# Reshaping a minibinder against an HPr protein

The target was an HPr family phosphocarrier protein from an Oscillospiraceae bacterium.

Target sequence: MICNNKYLYKIELVTAADVLEFVRIATKCGYPVTLVNGNRRLNAKSILGVSMARAAWDEMYVETDFNCYFEFEKFIR

Starting binder: MDEFDKVVKYGSNYLKRNGDDDGAEAFDEFVRSSSDEEILQVFLIAFSENDEDEKKIKALVKGVKKLF

This is the structural model for those sequences.
């Protein structure tokens, strides 16, 4: 049984400008984009949520149903 | 409830109103573990997109009652 069909890339948002650009990219996606830290999750299209994640989470992953590598490539580590 | 607590509740409700209950829970945890200055910086970054953004953040703090 296939249980995991999500794309997951580790990202880093270094500056406040990175937060703004990340959300702008996520908002243009026609599919759900989720930021994940262990069992914590938030909508990556939410500017408040992403700003908080940058401040609070020591690592985070972008999770999507479609391959988003090129969209988020500058943040992928 | 002081004015800062109202701003924080606005943020949590903002996430819930947009359908992000998981994000609101994560935000509430962040608030419980962080200083007022750290929390304020999160809002300032989130609402920093134009010349009026800083004024909007200050107005939001003072106007939290009006939003609820």
């Amino acid at each position: 049984m296939i249980c995991n069909n999500k794309y997951l890339y580790k990202i880093e948002l270094v500056t406040a400008a990175d937060v703004l650009e990340f959300v702008r990219i996520a908002t243009k996606c026609g599919y759900p984009v989720t930021l994940v830290n262990g069992n914590r999750r938030l909508n990556a299209k939410s500017i408040l949520g992403v700003s908080m994640a940058r401040a609070a989470w020591d690592e985070m992953y972008v999770e999507t149903d479609f391959n988003c590598y090129f969209e988020f490539e500058k943040f992928i580590r | 409830m002081d004015e800062f607590d109202k701003v924080v509740k606005y943020g949590s409700n903002y996430l819930k109103r947009n359908g992000d209950d998981d994000g609101a829970e994560a935000f509430d945890e962040f608030v419980r573990s962080s200083s007022d200055e750290e929390i304020l910086q999160v809002f300032l970054i989130a609402f920093s997109e134009n010349d009026e953004d800083e004024k909007k953040i200050k107005a939001l703090v003072k106007g939290v009652k009006k939003l609820f």

All structures and changes in binding described here were computed, not measured.

## Helix 2 and the target's strands

The first design replaced binder Ala26 with Glu and Lys56 with Glu, and the predicted interface became stronger. Ala26, in helix 2, had only grazed target Met52 and Trp57, whereas Glu26 lay against Arg40 and Trp57. Its reach and negative charge plausibly suited the arginine, although Gly23 lost a backbone hydrogen bond to target Arg41. Position 56 made no steady contact either way. Both replacements were kept, making this the current lead.

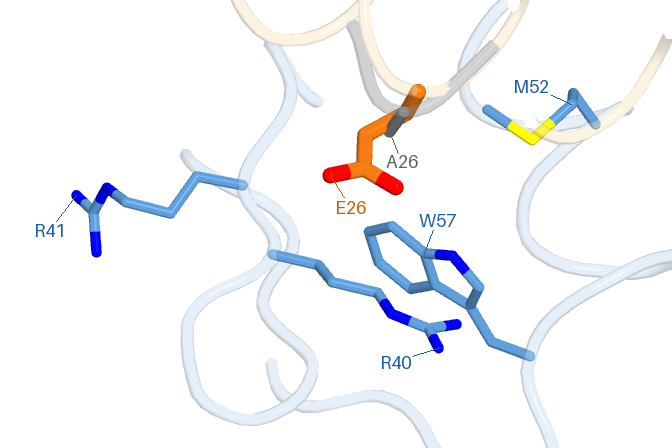
Ala26 to Glu near target Arg40, Met52 and Trp57, with the old side chain gray, the new one orange and target residues blue. Only one of the repeated predictions is pictured each time, with dashes for its possible hydrogen bonds; a bond that most other predictions lack is treated as absent in the text.

Glu26 to Asp with Ile45 to Ala was predicted to weaken binding greatly. Asp26 still reached target Arg40 but not Trp57, and Ala45, in helix 3, gave up isoleucine's packing against target Ala16 and Val19. Either shortening could have been responsible.

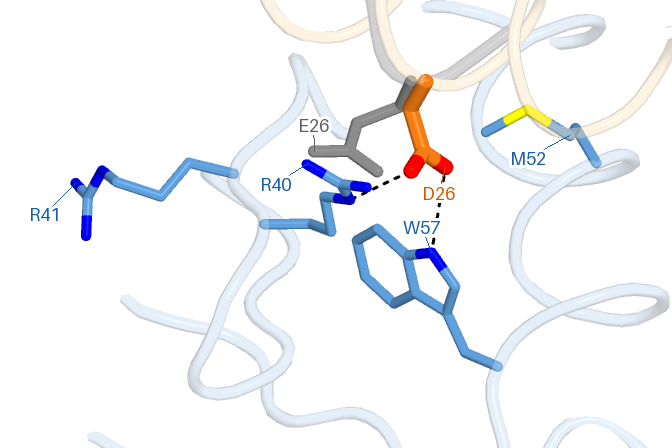
Glu26 to Asp near target Arg40 and Trp57.

With Gly23 to Glu, modelled binding dropped sharply. Glycine had just skimmed the surface, while glutamate pressed against target Leu42 and Asn43. Binder Asp20 lost its hold on those same residues, suggesting that this spot had little room for a side chain.

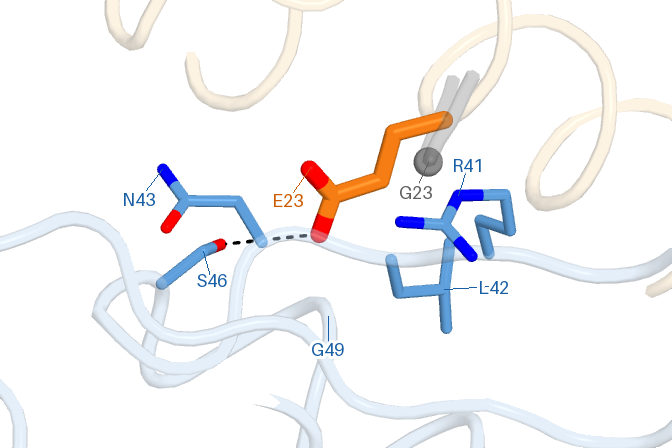
Gly23 to Glu near target Arg41, Leu42 and Asn43.

## Helix 1 and neighboring parts of the interface

The design combining Tyr14 to Lys and Leu15 to Glu had far lower predicted affinity than the current lead. Both original residues, in helix 1, had rested on target Leu48, and the variant could not be placed reliably. Charged groups probably made poor partners for that nonpolar side chain.

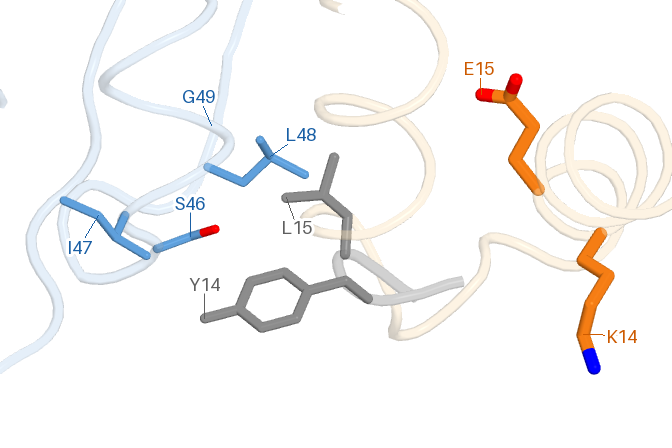
Tyr14 to Lys and Leu15 to Glu, laid onto the earlier pose near target Ile47 and Leu48.

Glu26 to Arg with Glu49 to Ser was highly unfavorable for predicted binding. No dependable complex emerged. Arg26 would have put a positive charge beside target Arg40, while Ser49 removed the glutamate that had formed a salt bridge with target Arg24. Repulsion at position 26 was a plausible cause, but was not isolated.

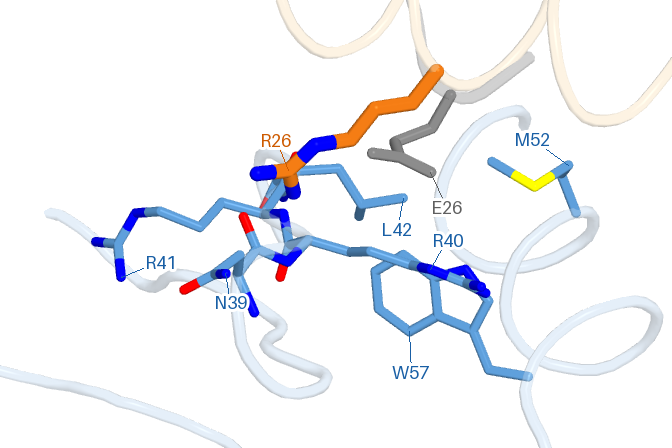
Glu26 to Arg, laid onto the earlier pose near target Arg40 and Trp57.

Under Asn18 to Lys and Phe43 to Tyr, the computed interface became weaker. Asn18 had made no steady contact, and lysine only brushed target Asn43 and Ser46. Binder Tyr43 met target Leu48 as phenylalanine had, so the contacts did not explain the decline.

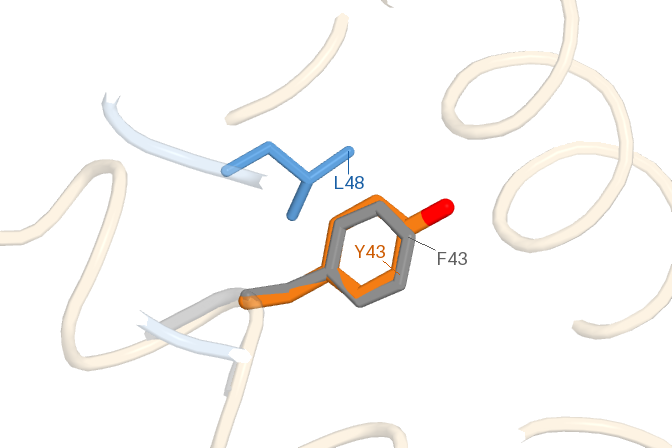
Phe43 to Tyr beside target Leu48.

Tyr14 to Trp with Asn18 to Glu was predicted to weaken binding. The larger ring extended from target Leu48 to Ser46 and Ile47, and Glu18 gained a hydrogen bond to Ser46. These additions left the result unexplained: a broader contact did not guarantee a better design.

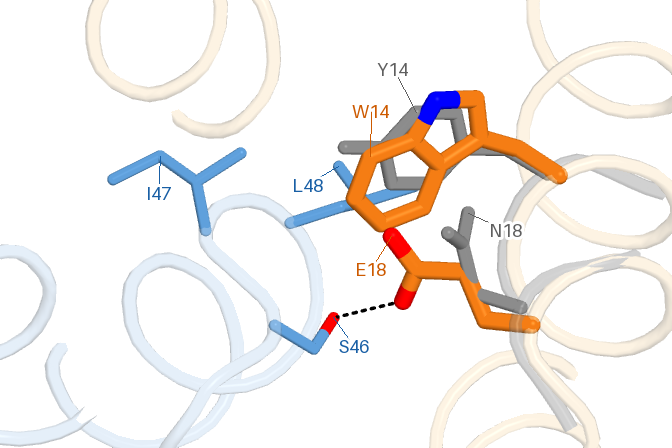
Tyr14 to Trp and Asn18 to Glu near target Ser46, Ile47 and Leu48.

With Leu15 to Ile, Asn18 to Ile and Glu26 to Lys, modelled binding fell steeply. The binder's position became uncertain. Lys26 again reversed the charge facing target Arg40, though isoleucine's branching near the backbone might also have disturbed helix 1 and its fit against target Leu48.

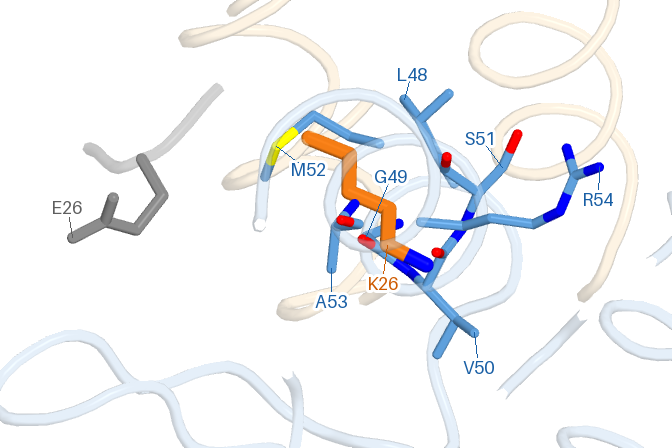
Glu26 to Lys, laid onto the earlier pose, with target residues Leu48 through Arg54.

## Side chains facing the target's helices

The design carrying Phe27 to Tyr had a predicted affinity similar to that of the current lead. Phe27, in helix 2, had lightly touched target Leu48 and Met52, and tyrosine settled more firmly against Leu48. The added hydroxyl seemed tolerable in this setting, but the replacement was not kept.

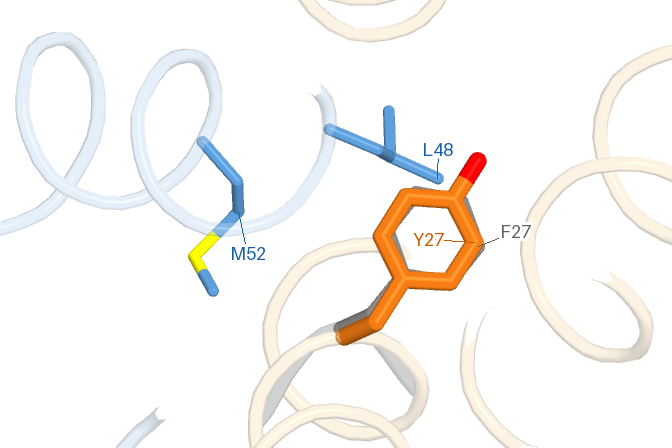
Phe27 to Tyr near target Leu48 and Met52.

Ile45 to Phe was very unfavorable for computed binding. The ring retained target Ala16 and Val19 and also reached Thr15 and Arg54, but binder Val42 lost its backbone hydrogen bond to target Ser51. The extra bulk may have nudged helix 3 out of place.

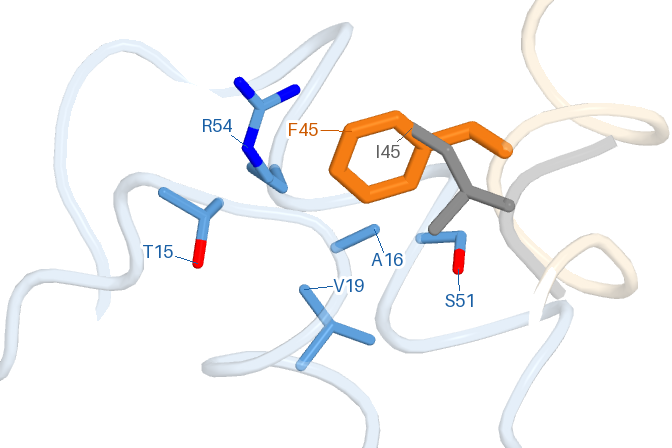
Ile45 to Phe among target Thr15, Ala16, Val19, Ser51 and Arg54.

Under Leu15 to Phe, the predicted interface became stronger. Leucine had contacted target Leu48, and the flat ring also covered Gly49, where the lack of a side chain probably left room. Binder Glu26 gained a salt bridge with target Arg40 and contact with Leu42, and binder Phe27 closed onto target Met52. These gains apparently outweighed binder Asp20's release of target Leu42 and Asn43. This design became the current lead.

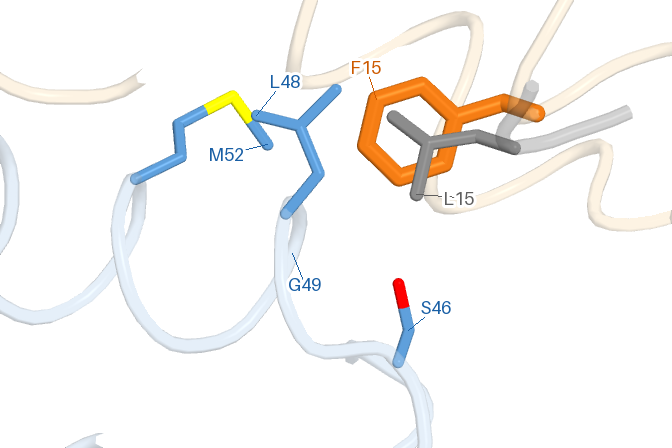
Leu15 to Phe near target Leu48, Gly49 and Met52.

Phe15 to Trp with Asp22 to Tyr was predicted to weaken binding severely. The binder shifted: position 15 left target Leu48 and Gly49, and position 22 lost its faint touch on Arg41 and Leu42. Neither new ring found a steady partner, so one or both may have been too large.

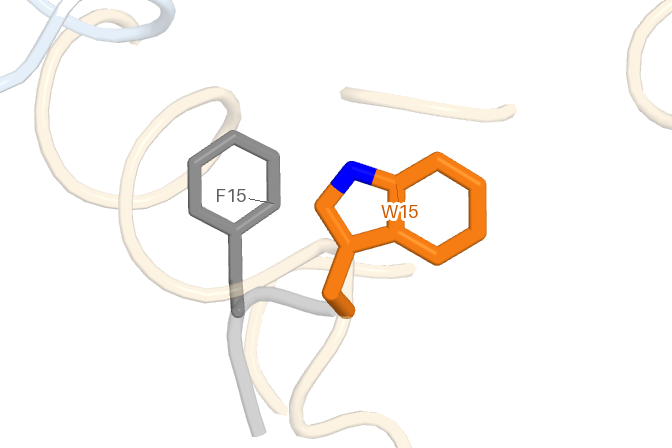
Phe15 to Trp, with the old binder laid onto the new pose and no target residue close enough to draw.

## Helix 3 and the adjoining loop

With Phe43 to Leu, Ser48 to Trp and Glu49 to Gln, modelled binding dropped. Binder Leu43 still met target Leu48, while binder Trp48 lost serine's slight contact with target Leu20. Gln49 stayed against Leu20 but, being uncharged, lost the salt bridge to target Arg24. No single replacement could be blamed.

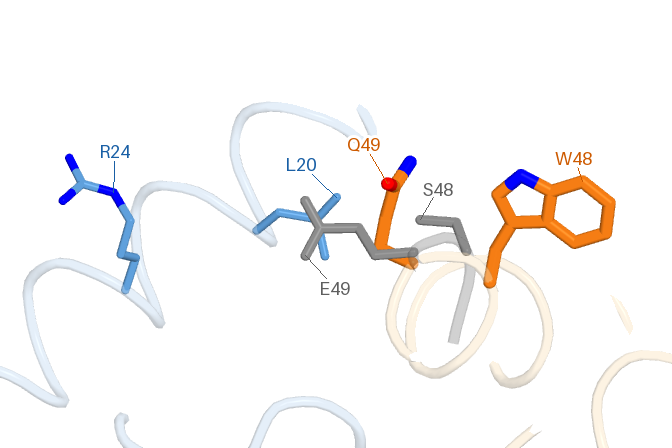
Glu49 to Gln and Ser48 to Trp near target Leu20 and Arg24.

The design combining Asp36 to Lys, Ile45 to Thr and Glu49 to Ser had higher predicted affinity. Threonine, branched like isoleucine but smaller and polar, kept target Ala16 and Val19 and added Ser51. Ser49 gave up the salt bridge to target Arg24 and most contact with Leu20, and position 36 remained without a steady partner.

Elsewhere, binder Tyr14 gained contact with target Ile47, and Phe15 and Glu26 with target Met52, while binder Phe43 left target Leu48. The binder may have seated itself better, though the credit could not be divided. All three replacements entered the current lead.

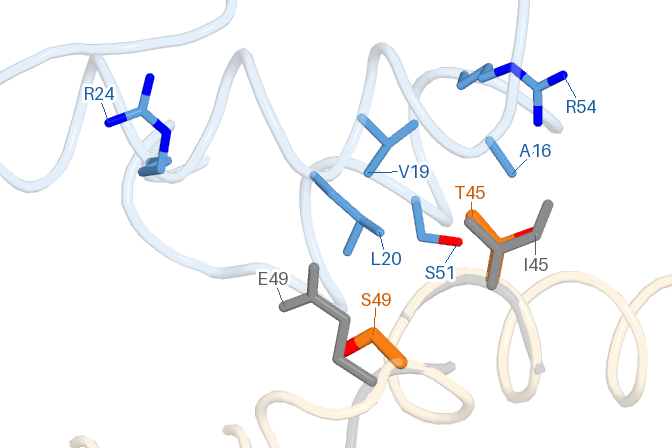
Ile45 to Thr and Glu49 to Ser near target Ala16, Val19, Leu20, Arg24 and Ser51.

## The patch around target Leu48 and Met52

Phe15 to Val with Phe27 to Val was highly unfavorable for predicted binding. Both rings had lain against target Met52, with Phe15 also covering Leu48 and Gly49. The variant had no reliable placement, probably because valines were too short to fill that space.

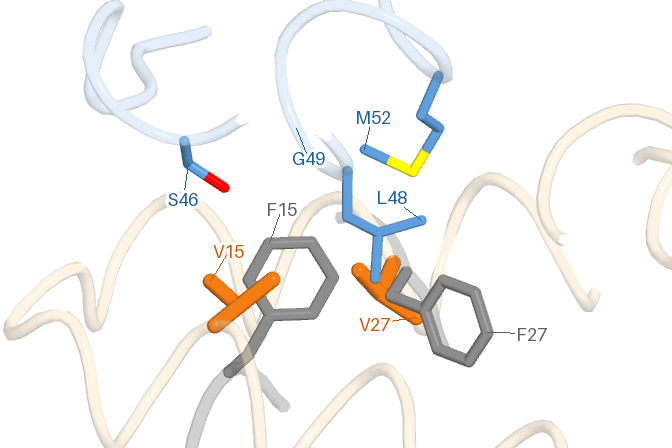
Phe15 to Val and Phe27 to Val, laid onto the earlier pose near target Leu48, Gly49 and Met52.

Under Phe27 to Tyr, now made in the current lead, the computed interface became much weaker. Tyrosine kept target Met52 and added Leu48, but other contacts gave way: Tyr14 with target Ile47, Glu26 with Met52, and Val42's backbone hydrogen bond to Ser51. The once-neutral hydroxyl perhaps no longer fitted after the intervening replacements.

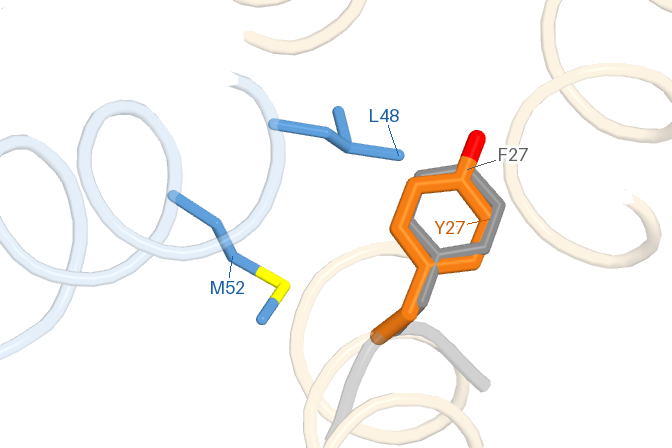
Phe27 to Tyr beside target Leu48 and Met52.

Phe15 to Met was predicted to weaken binding greatly. Methionine kept target Leu48 and Gly49 but missed Met52. Binder Tyr14 lost its hydrogen bond to the backbone of target Ile47, and Glu26 left target Leu42 and Met52. Binder Asp20 regained target Leu42 and Asn43, evidently without compensating. A flexible chain seemed a poor substitute for the rigid ring.

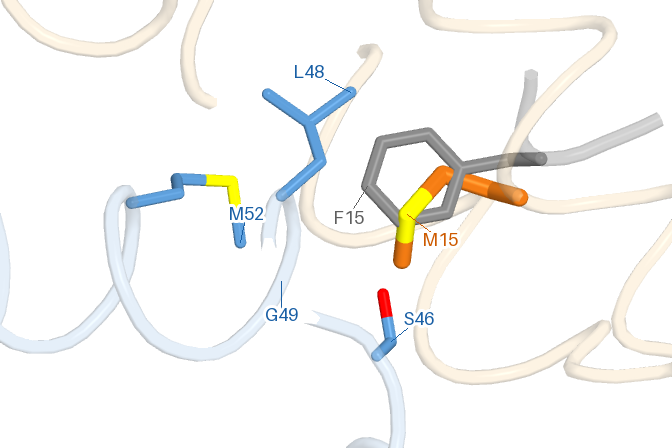
Phe15 to Met near target Leu48, Gly49 and Met52.

## What the target wanted from a binder

The best design carried Leu15 to Phe, Ala26 to Glu, Asp36 to Lys, Ile45 to Thr, Glu49 to Ser and Lys56 to Glu. It was predicted to bind far better than the starting binder, in a confidently modelled complex.

Final binder: MDEFDKVVKYGSNYFKRNGDDDGAEEFDEFVRSSSKEEILQVFLTAFSSNDEDEKEIKALVKGVKKLF

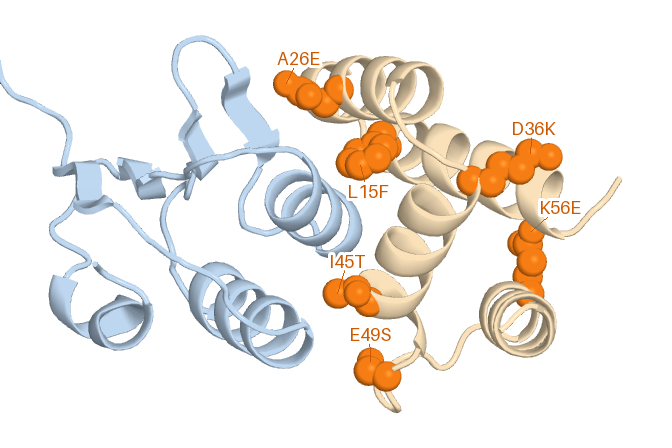
The final complex, with the target pale blue, the binder pale orange and side chains that differ from the start as orange spheres.

The predictions favored nonpolar cover for target Ile47, Leu48, Gly49 and Met52, supplied by binder Tyr14, Phe15, Phe27, Phe30, Val42, Ala46 and Phe47. Phenylalanine at position 15 was the only gain traced to a single replacement. At the edges, they favored a long, acidic Glu26 facing target Arg40 and a medium-sized, branched residue such as Thr45 against target Ala16, Val19 and Ser51. Hydrogen bonds from Tyr14 to target Ile47 and from Val42 to target Ser51 accompanied this fit, while the salt bridge to target Arg24 appeared dispensable.

The predictions disfavored Glu23, Met15, Phe45 and, in the final setting, Tyr27. On the less certain evidence of combined replacements, they also argued against a positive charge at binder position 26, charges at 14 and 15, and shrinking the rings at 15 and 27.